# Nanobody variants against the archaeal protein EYG36_05570

The target was EYG36_05570, an archaeal protein of the UPF0235 family, and the sequence used may represent a single domain. Its site comprised β-strands, adjoining loops and a neighbouring helical surface.

Target sequence: MPPDWLREADGASILDIYVQASANKTEIIGIEPWRERLKISVTARPRGGEANREVLQALAEWTGARASELSIVSGHSSRRKSVRIERIGPSRINALLED

Starting nanobody (VHH) sequence: EVQLVESGGGVVQPGGSLRLSCAASGFTLGDNDMYWYRQAAGIERELIASIDYEGETKYVKSVKGRFTISRDNSENTMYLQMNSLRAEDTGLYYCAKMRSLYSGDVGPNPSRITYWGQGTLVTVSS

Predicted structure:
């Protein structure tokens, strides 16, 4: 079954994420099962844009993408966001998720 | 390092009650989202309840009103109070924590999405 949170668009990946702000540390925490979104915790407070920057940095480091290749495409002020990662397809992302 | 140990399962009649425990070690339970799953024979594990890091609880429809999740952060333990048990509640009950795939301290951490306990068996039989 293809994952609902991960889609392809023109050689890029679009990730549906759920963000926990004001956490003790920055983490990417698997698929949150109620929302079926990739859960990401960040240390920044939920306002001021810092949480969004921290989310993108964590995703860049996790995937190996450059920061300039990531953007939030929806949900800038919501816990539920979508992130576009240029030039990395879903198969690369799926390879980071082993069981 | 990370360990989850479920206990409190047993055999009960329909309408009965059980209280399950999930003792955690290697991490702070109260800083994490925690989950209860159950598995009937031959079926995939199903999510039944959660308590998030803020203490907010969620339940699937089939257990809402009958099951109550709680935690004791001083004992690093989560509980599931199960009331009005039915035959369809029979199964192995697991607590779970999602594994970190990436951490700012450590970097990318490949593989394994979920930490599970060994499970505790609940049998509801007439």
């Amino acid at each position: 079954m293809p994952p609902d949170w991960l889609r392809e668009a023109d050689g890029a990946s679009i990730l549906d994420i759920y963000v926990q702000a004001s956490a003790n540390k920055t983490e990417i925490i698997g698929i949150e099962p109620w929302r079926e979104r990739l859960k990401i915790s960040v240390t920044a407070r939920p306002r001021g844009g810092e949480a969004n920057r921290e989310v993108l940095q964590a995703l860049a480091e996790w995937t190996g993408a450059r920061a300039s290749e990531l953007s939030i495409v929806s949900g800038h002020s919501s816990r539920r966001k979508s992130v576009r990662i240029e030039r990395i397809g879903p198969s690369r992302i799926n390879a980071l998720l082993e069981d | 390092e990370v360990q989850l140990v479920e206990s409190g399962g047993g055999v009960v009649q329909p309408g009965g009650s059980l209280r399950l425990s999930c003792a955690a070690s290697g991490f702070t339970l109260g800083d994490n989202d925690m989950y209860w799953y159950r598995q009937a024979a031959g079926i995939e594990r199903e999510l039944i309840a959660s308590i998030d890091y803020e203490g907010e609880t969620k339940y699937v429809k089939s257990v809402k009103g009958r099951f109550t999740i709680s935690r004791d952060n001083s004992e690093n333990t989560m509980y599931l109070q199960m009331n009005s048990l039915r035959a369809e509640d029979t199964g192995l009950y697991y607590c779970a924590k999602m594994r970190s795939l990436y951490s700012g301290d450590v970097g990318p951490n490949p593989s394994r999405i979920t930490y599970w306990g060994q499970g505790t068996l609940v049998t509801v039989s007439s």

All complex structures and all effects on binding were computed, not measured. Residues were numbered sequentially along each chain, without an antibody numbering scheme. Each mutant was made from the running best nanobody, initially the starting design, and compared with it.

## Tyr53Asp

Tyr53Asp was predicted to bind much more weakly than the starting design. In the binder's CDR2, Tyr53 had rested against target Gln20. The mutant could not be placed reliably, so its contacts were unknown, but a short, charged side chain was probably a poor substitute for the ring's broad surface.

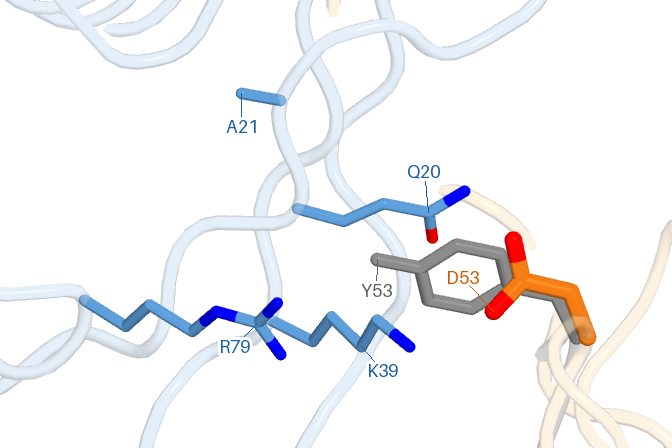
Tyr53Asp overlaid on the earlier pose near target Gln20, Lys39 and Arg79, with the old side chain gray, the new one orange and target residues blue. Only one of the repeated predictions is pictured each time, with dashes for its possible hydrogen bonds; the description keeps to bonds found in a majority of the models.

## Ile113Phe

Ile113Phe left computed binding essentially unchanged. This CDR3 position had made no consistent contact, whereas phenylalanine reached target Gly30 and Leu97, and binder Met98 gained packing against target Ile31. The added contacts brought no evident benefit, and the mutation was not kept.

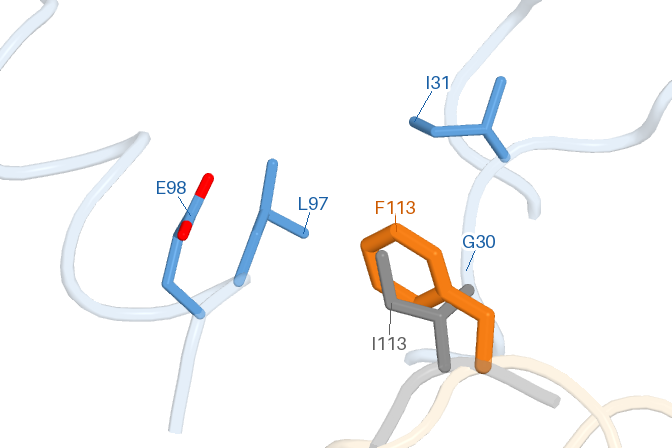
Ile113Phe beside target Gly30, Ile31, Leu97 and Glu98.

## Tyr35Ala and Ser103Thr

With Tyr35Ala and Ser103Thr, computed binding went down sharply. Tyr35 in CDR1 had packed against target Pro33, while Ser103 in CDR3 had only grazed target Thr26 and Glu27. No dependable pose emerged. Aromatic rings stack well on proline, making the loss of tyrosine the likelier cause.

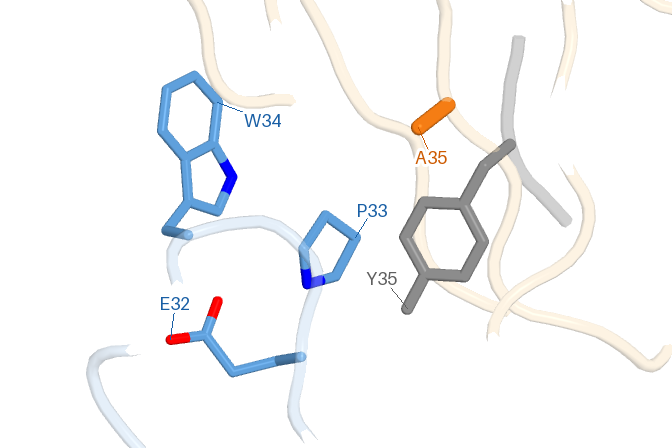
Tyr35Ala beside target Glu32, Pro33 and Trp34.

## Arg99Ile and Tyr102Lys

The mutant carrying Arg99Ile and Tyr102Lys was predicted to bind more weakly. In CDR3, Arg99 had made only marginal contact. Tyr102 had formed a backbone hydrogen bond with target Ile28, packed against target Ile28, Ala58, Glu61 and Trp62, and hydrogen-bonded to that glutamate. Lysine might have complemented the acid but probably could not replace the ring's packing, although the mutant's pose was too uncertain to tell.

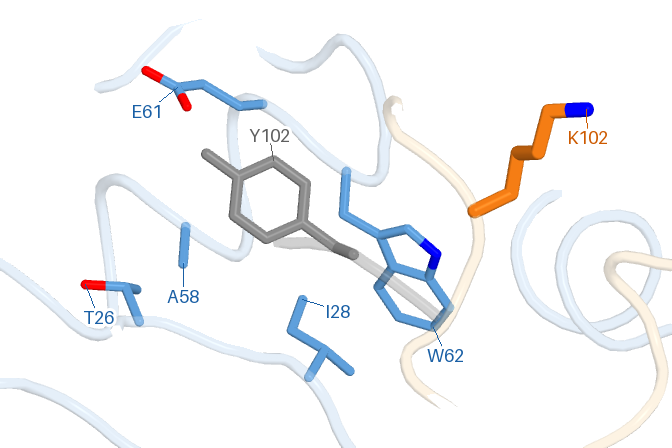
Tyr102Lys overlaid on the earlier pose near target Ile28, Ala58, Glu61 and Trp62.

## Ser100Pro and Gly104Ile

Computed binding went up with Ser100Pro and Gly104Ile, and this mutant became the running best. Proline exchanged serine's hydrogen bond to target Glu27 for packing against target Glu27 and Ile29. Isoleucine kept glycine's backbone hydrogen bond with target Thr26 and added packing against target Thr26 and Glu61. Binder Ser103 also gained a hydrogen bond to target Glu27. The pair plausibly stiffened CDR3 and buried more surface, but their contributions were not separated.

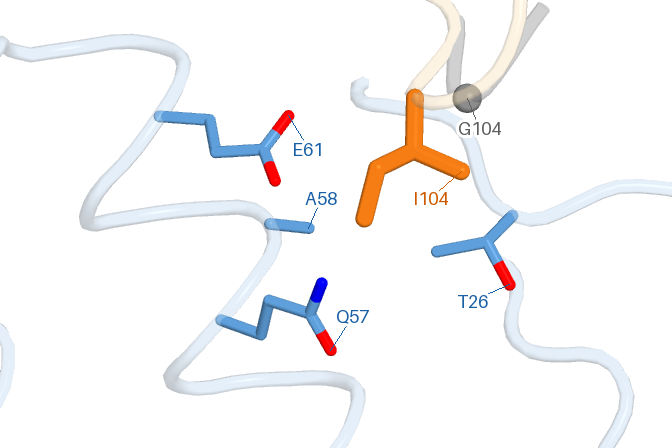
Gly104Ile beside target Thr26, Gln57, Ala58 and Glu61.

## Asp31Asn and Asp33Trp

Asp31Asn with Asp33Trp lowered computed binding. In CDR1, position 31 traded a hydrogen bond to target Asn24 for a backbone hydrogen bond to target Gln20. Binder Asp33 had formed a salt bridge with target Lys39, despite lying near the like-charged target Glu32. Tryptophan packed against both and against target Tyr18, which apparently did not make up for the lost charge pair.

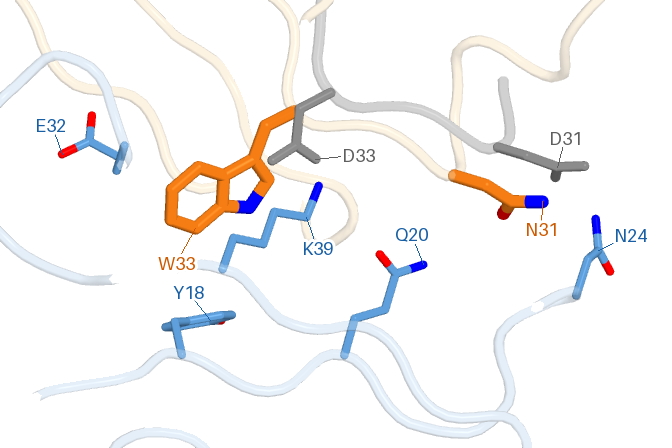
Asp31Asn and Asp33Trp with target Tyr18, Gln20, Asn24, Glu32 and Lys39.

## Asp33Gln and Arg99Tyr

Together, Asp33Gln and Arg99Tyr gave a nanobody predicted to bind far more weakly. Its position on the target was unresolved. Binder Arg99 had merely brushed target Ile29, whereas neutral glutamine could not preserve the salt bridge to target Lys39. Both replacements of binder Asp33 thus suggested that its charge mattered, though neither was tested alone.

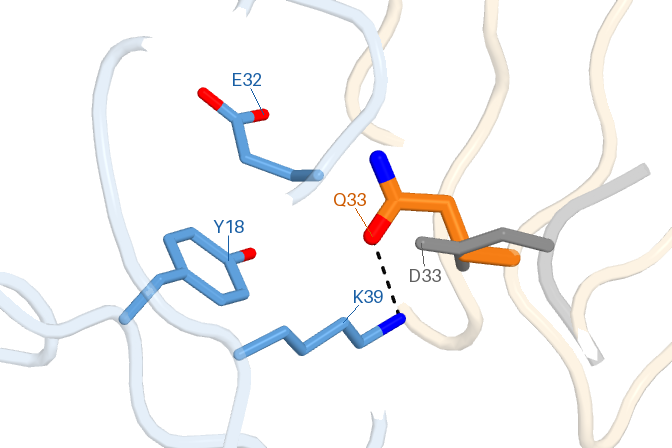
Asp33Gln beside target Tyr18, Glu32 and Lys39.

## Met98Pro and Ile104Ala

After Met98Pro and Ile104Ala, computed binding went down. Met98 in CDR3 had lain along target Ile29, Gly30, Ile31 and Glu32, of which proline reached only Ile29. Alanine retained the contacts with target Thr26 but no longer met target Glu61. Binder Glu54 gained a hydrogen bond to target Tyr18 and binder Tyr102 packed against target Ala58, yet the shorter reach of the two new side chains seemed to count for more.

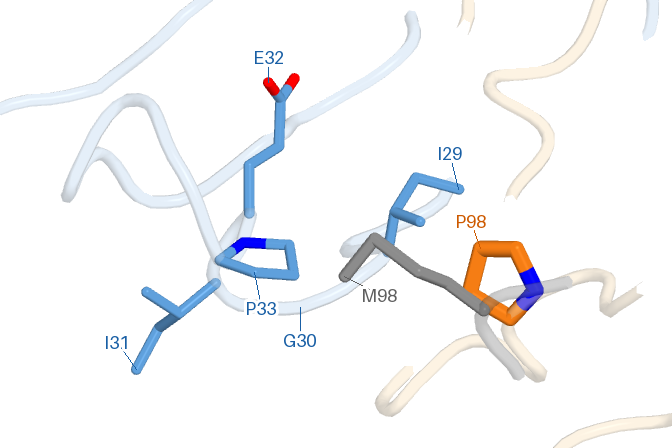
Met98Pro alongside target Ile29 through Pro33.

## Lys58Phe and Thr114Phe

The combination of Lys58Phe and Thr114Phe was predicted to bind more tightly and was carried forward. Lys58 in CDR2 had touched target Trp34 while holding a positive charge near target Arg35. Phenylalanine packed against both, and binder Asp52 and Glu56 formed salt bridges with the arginine. CDR3 position 114 had no consistent contact before or after, so relief of repulsion at position 58 was the more plausible explanation, although it was not isolated.

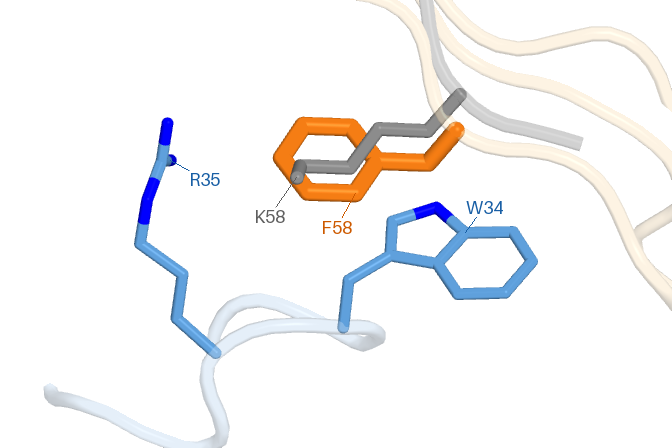
Lys58Phe beside target Trp34 and Arg35.

## Tyr102Asp and Arg112Tyr

Computed binding fell steeply with Tyr102Asp and Arg112Tyr, both in CDR3. Aspartate lost the tyrosine's contacts with target Ile28, Glu61 and Trp62 and sat near the like-charged target Glu27. Binder Ser103 also disengaged from that residue, and binder Ile104 lost its backbone bond with target Thr26. Position 112 gave up only glancing contacts. New polar contacts elsewhere, including salt bridges to target Arg79, evidently did not compensate for the disturbed loop.

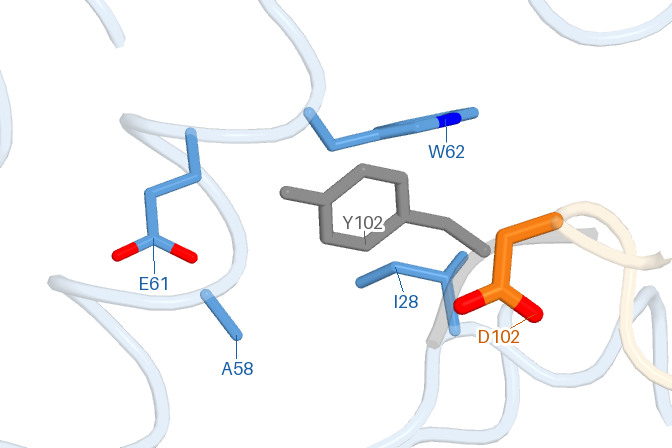
Tyr102Asp with target Ile28, Ala58, Glu61 and Trp62.

## Met98Pro and Ile104Gly

Met98Pro paired with Ile104Gly was predicted to bind much more weakly. Proline kept contact with target Ile29 but not Gly30, and glycine retained only the backbone bond with target Thr26. Binder Pro100 and Leu101 also lost their hold on target Ile29, including a backbone hydrogen bond. The drop exceeded that of the alanine-containing pair, consistent with a need for bulk at position 104, although the running best had changed in between.

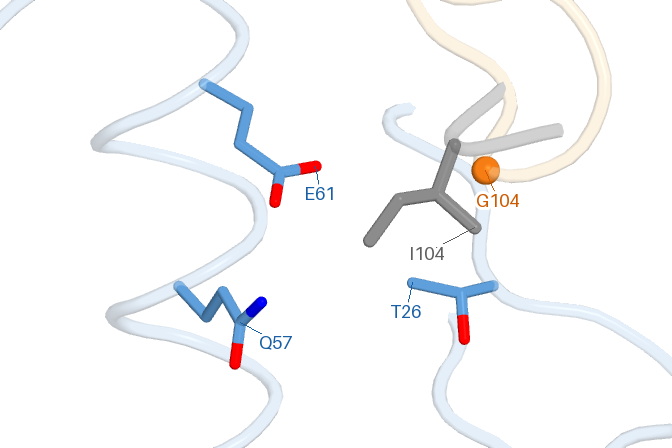
Ile104Gly beside target Thr26, Gln57 and Glu61.

## Asp105Pro and Asn109Gln

Asp105Pro and Asn109Gln made no appreciable difference to computed binding and were not retained. In CDR3, Asp105 had only skimmed target Lys25, Asn109 had no regular partner, and neither replacement engaged the target. Binder Ile104 gained packing against target Ala58 without apparent effect.

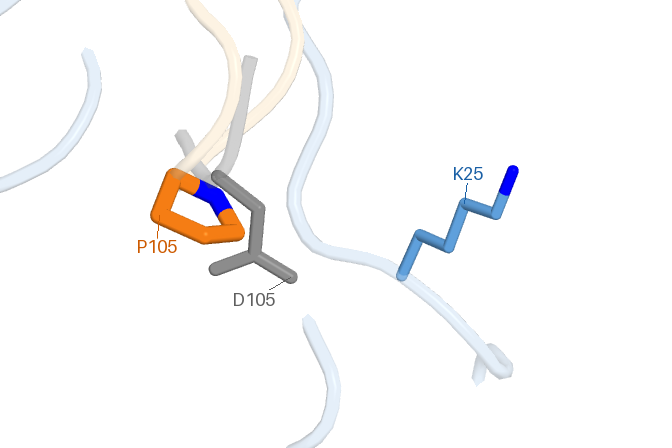
Asp105Pro near target Lys25.

## Tyr59Leu

Tyr59Leu was predicted to bind about as tightly as the running best, which stayed in place. This CDR2 tyrosine had scarcely reached target Trp34 and leucine made no lasting contact, suggesting that the side chain contributed little to the interface.

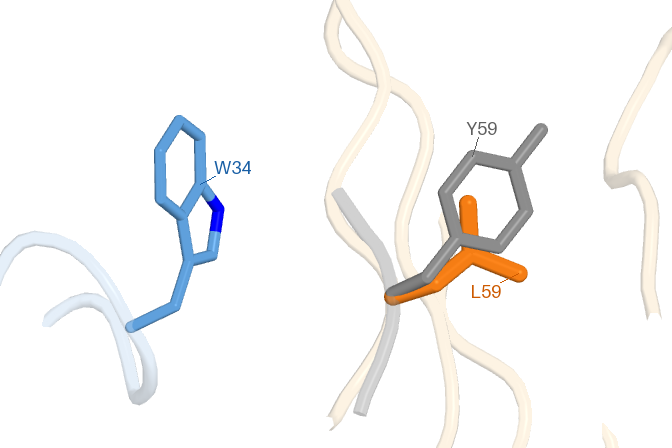
Tyr59Leu near target Trp34.

## Tyr35Trp and Leu101Met

With Tyr35Trp and Leu101Met, computed binding went down greatly. Tryptophan still lay against target Pro33. In CDR3, methionine preserved the backbone bonds with target Ile28 and Ile29, but exchanged packing against Ile28 for target Leu97. Binder Asp52 and Glu56 lost their salt bridges to target Arg35. The larger ring may have displaced neighbouring residues, or methionine may have fitted the strand less well than branched leucine.

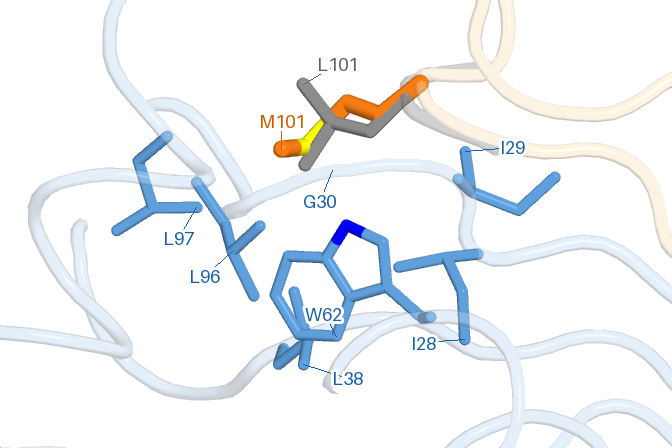
Leu101Met among target Ile28, Ile29, Gly30, Trp62 and Leu97.

## Asp31Asn and Ser50Met

Asp31Asn and Ser50Met raised computed binding, and both entered the running best. Position 31 kept its backbone hydrogen bond to target Gln20. In CDR2, methionine gave up serine's hydrogen bond to target Trp34 but packed against both that ring and target Glu32. Binder Tyr35 gained packing and a hydrogen bond with the same glutamate, and binder Met98 reached target Ile31, while binder Glu56 lost its bridge to target Arg35. Fuller packing around position 50 offered a likely, though unisolated, explanation.

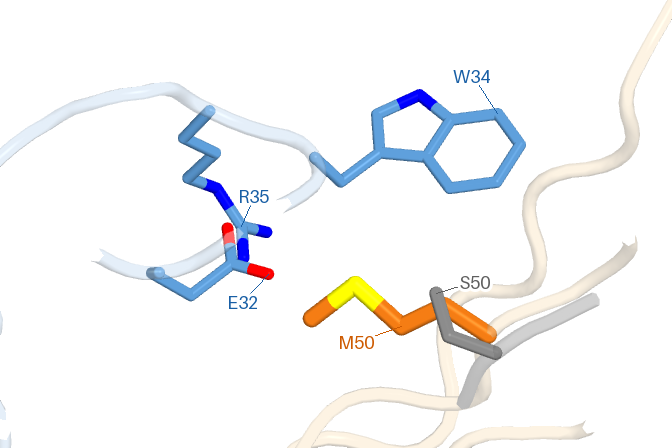
Ser50Met beside target Glu32, Trp34 and Arg35.

## Ser103Thr

Ser103Thr alone was predicted to bind more tightly and was kept. Both residues packed against and hydrogen-bonded to target Glu27, so the contacts did not explain the gain; β-branching may have favored an extended backbone. The result also pointed to Tyr35Ala as the harmful member of the earlier pair.

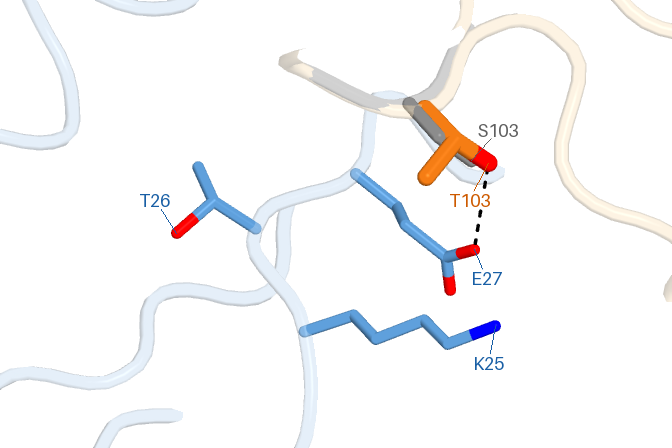
Ser103Thr beside target Lys25, Thr26 and Glu27.

## Tyr35Ala and Met50Asp

Tyr35Ala with Met50Asp sent computed binding far down. Binder Tyr35 and Met50 had together covered target Glu32, Pro33 and Trp34, and the mutant had no trustworthy pose. Both replacements presumably removed packing, and aspartate may also have been repelled by target Glu32.

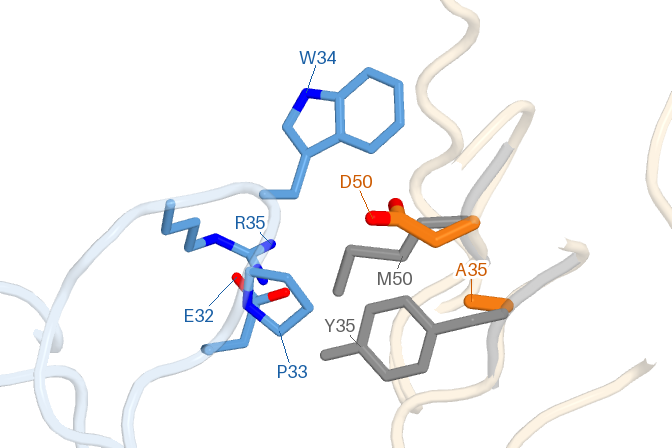
Tyr35Ala and Met50Asp overlaid on the earlier pose near target Glu32 through Arg35.

## Glu56Asp and Phe58Tyr

Computed binding held roughly steady with Glu56Asp and Phe58Tyr, which were not adopted. Neither acid at CDR2 position 56 contacted the target consistently in this background. Tyrosine preserved the packing against target Trp34 and added a hydrogen bond to target Arg35, suggesting that the ring mattered more than the hydroxyl.

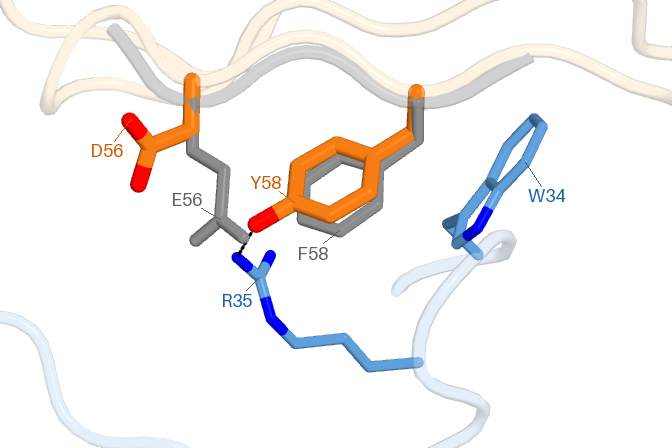
Glu56Asp and Phe58Tyr with target Trp34 and Arg35.

## The final design and the target's preferences

The best design overall carried Asp31Asn, Ser50Met, Lys58Phe, Ser100Pro, Ser103Thr, Gly104Ile and Thr114Phe, and was predicted to bind much more tightly than the start. Its interface was modelled with confidence, and binder Phe114 now touched target Pro33.

Final sequence: EVQLVESGGGVVQPGGSLRLSCAASGFTLGNNDMYWYRQAAGIERELIAMIDYEGETFYVKSVKGRFTISRDNSENTMYLQMNSLRAEDTGLYYCAKMRPLYTIDVGPNPSRIFYWGQGTLVTVSS

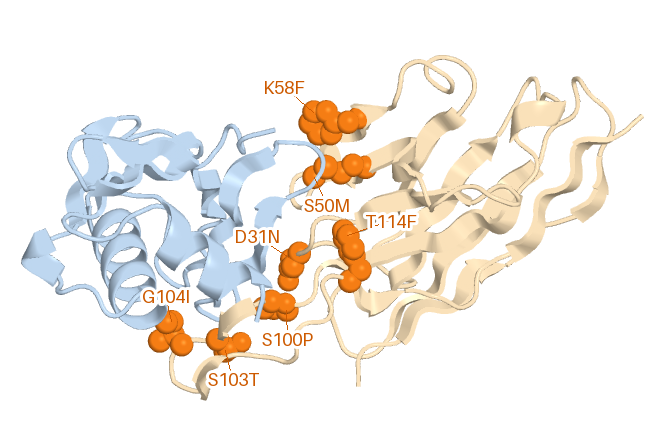
The final complex, with the target pale blue, the binder pale orange and side chains that differ from the start as orange spheres.

The predictions favored a CDR3 that paired its backbone with target Thr26, Ile28 and Ile29 while covering the strand and adjacent helix with side chains. The preferred binder residues were a long methionine at 98, proline at 100, leucine at 101, an aromatic tyrosine at 102, threonine at 103 and a bulky isoleucine at 104.

Around target Glu32, Pro33 and Trp34, they favored a largely nonpolar cradle of binder Tyr35, Met50 and phenylalanine or tyrosine at 58, alongside the unvaried framework residues Leu47 and Val60. Binder Tyr53 supplied a ring against target Gln20, while binder Asp33, Asp52 and Glu54 met target Lys39, Arg35 and Arg79, respectively.

Computed binding was lower in mutants that put charges in place of binder Met50, Tyr53 or Tyr102, neutralized Asp33, shortened Met98 and Ile104, or resized Tyr35, although most of this evidence came from paired mutations. Changes at peripheral binder positions such as 59, 105, 109 and 113 did little, even when they added contacts.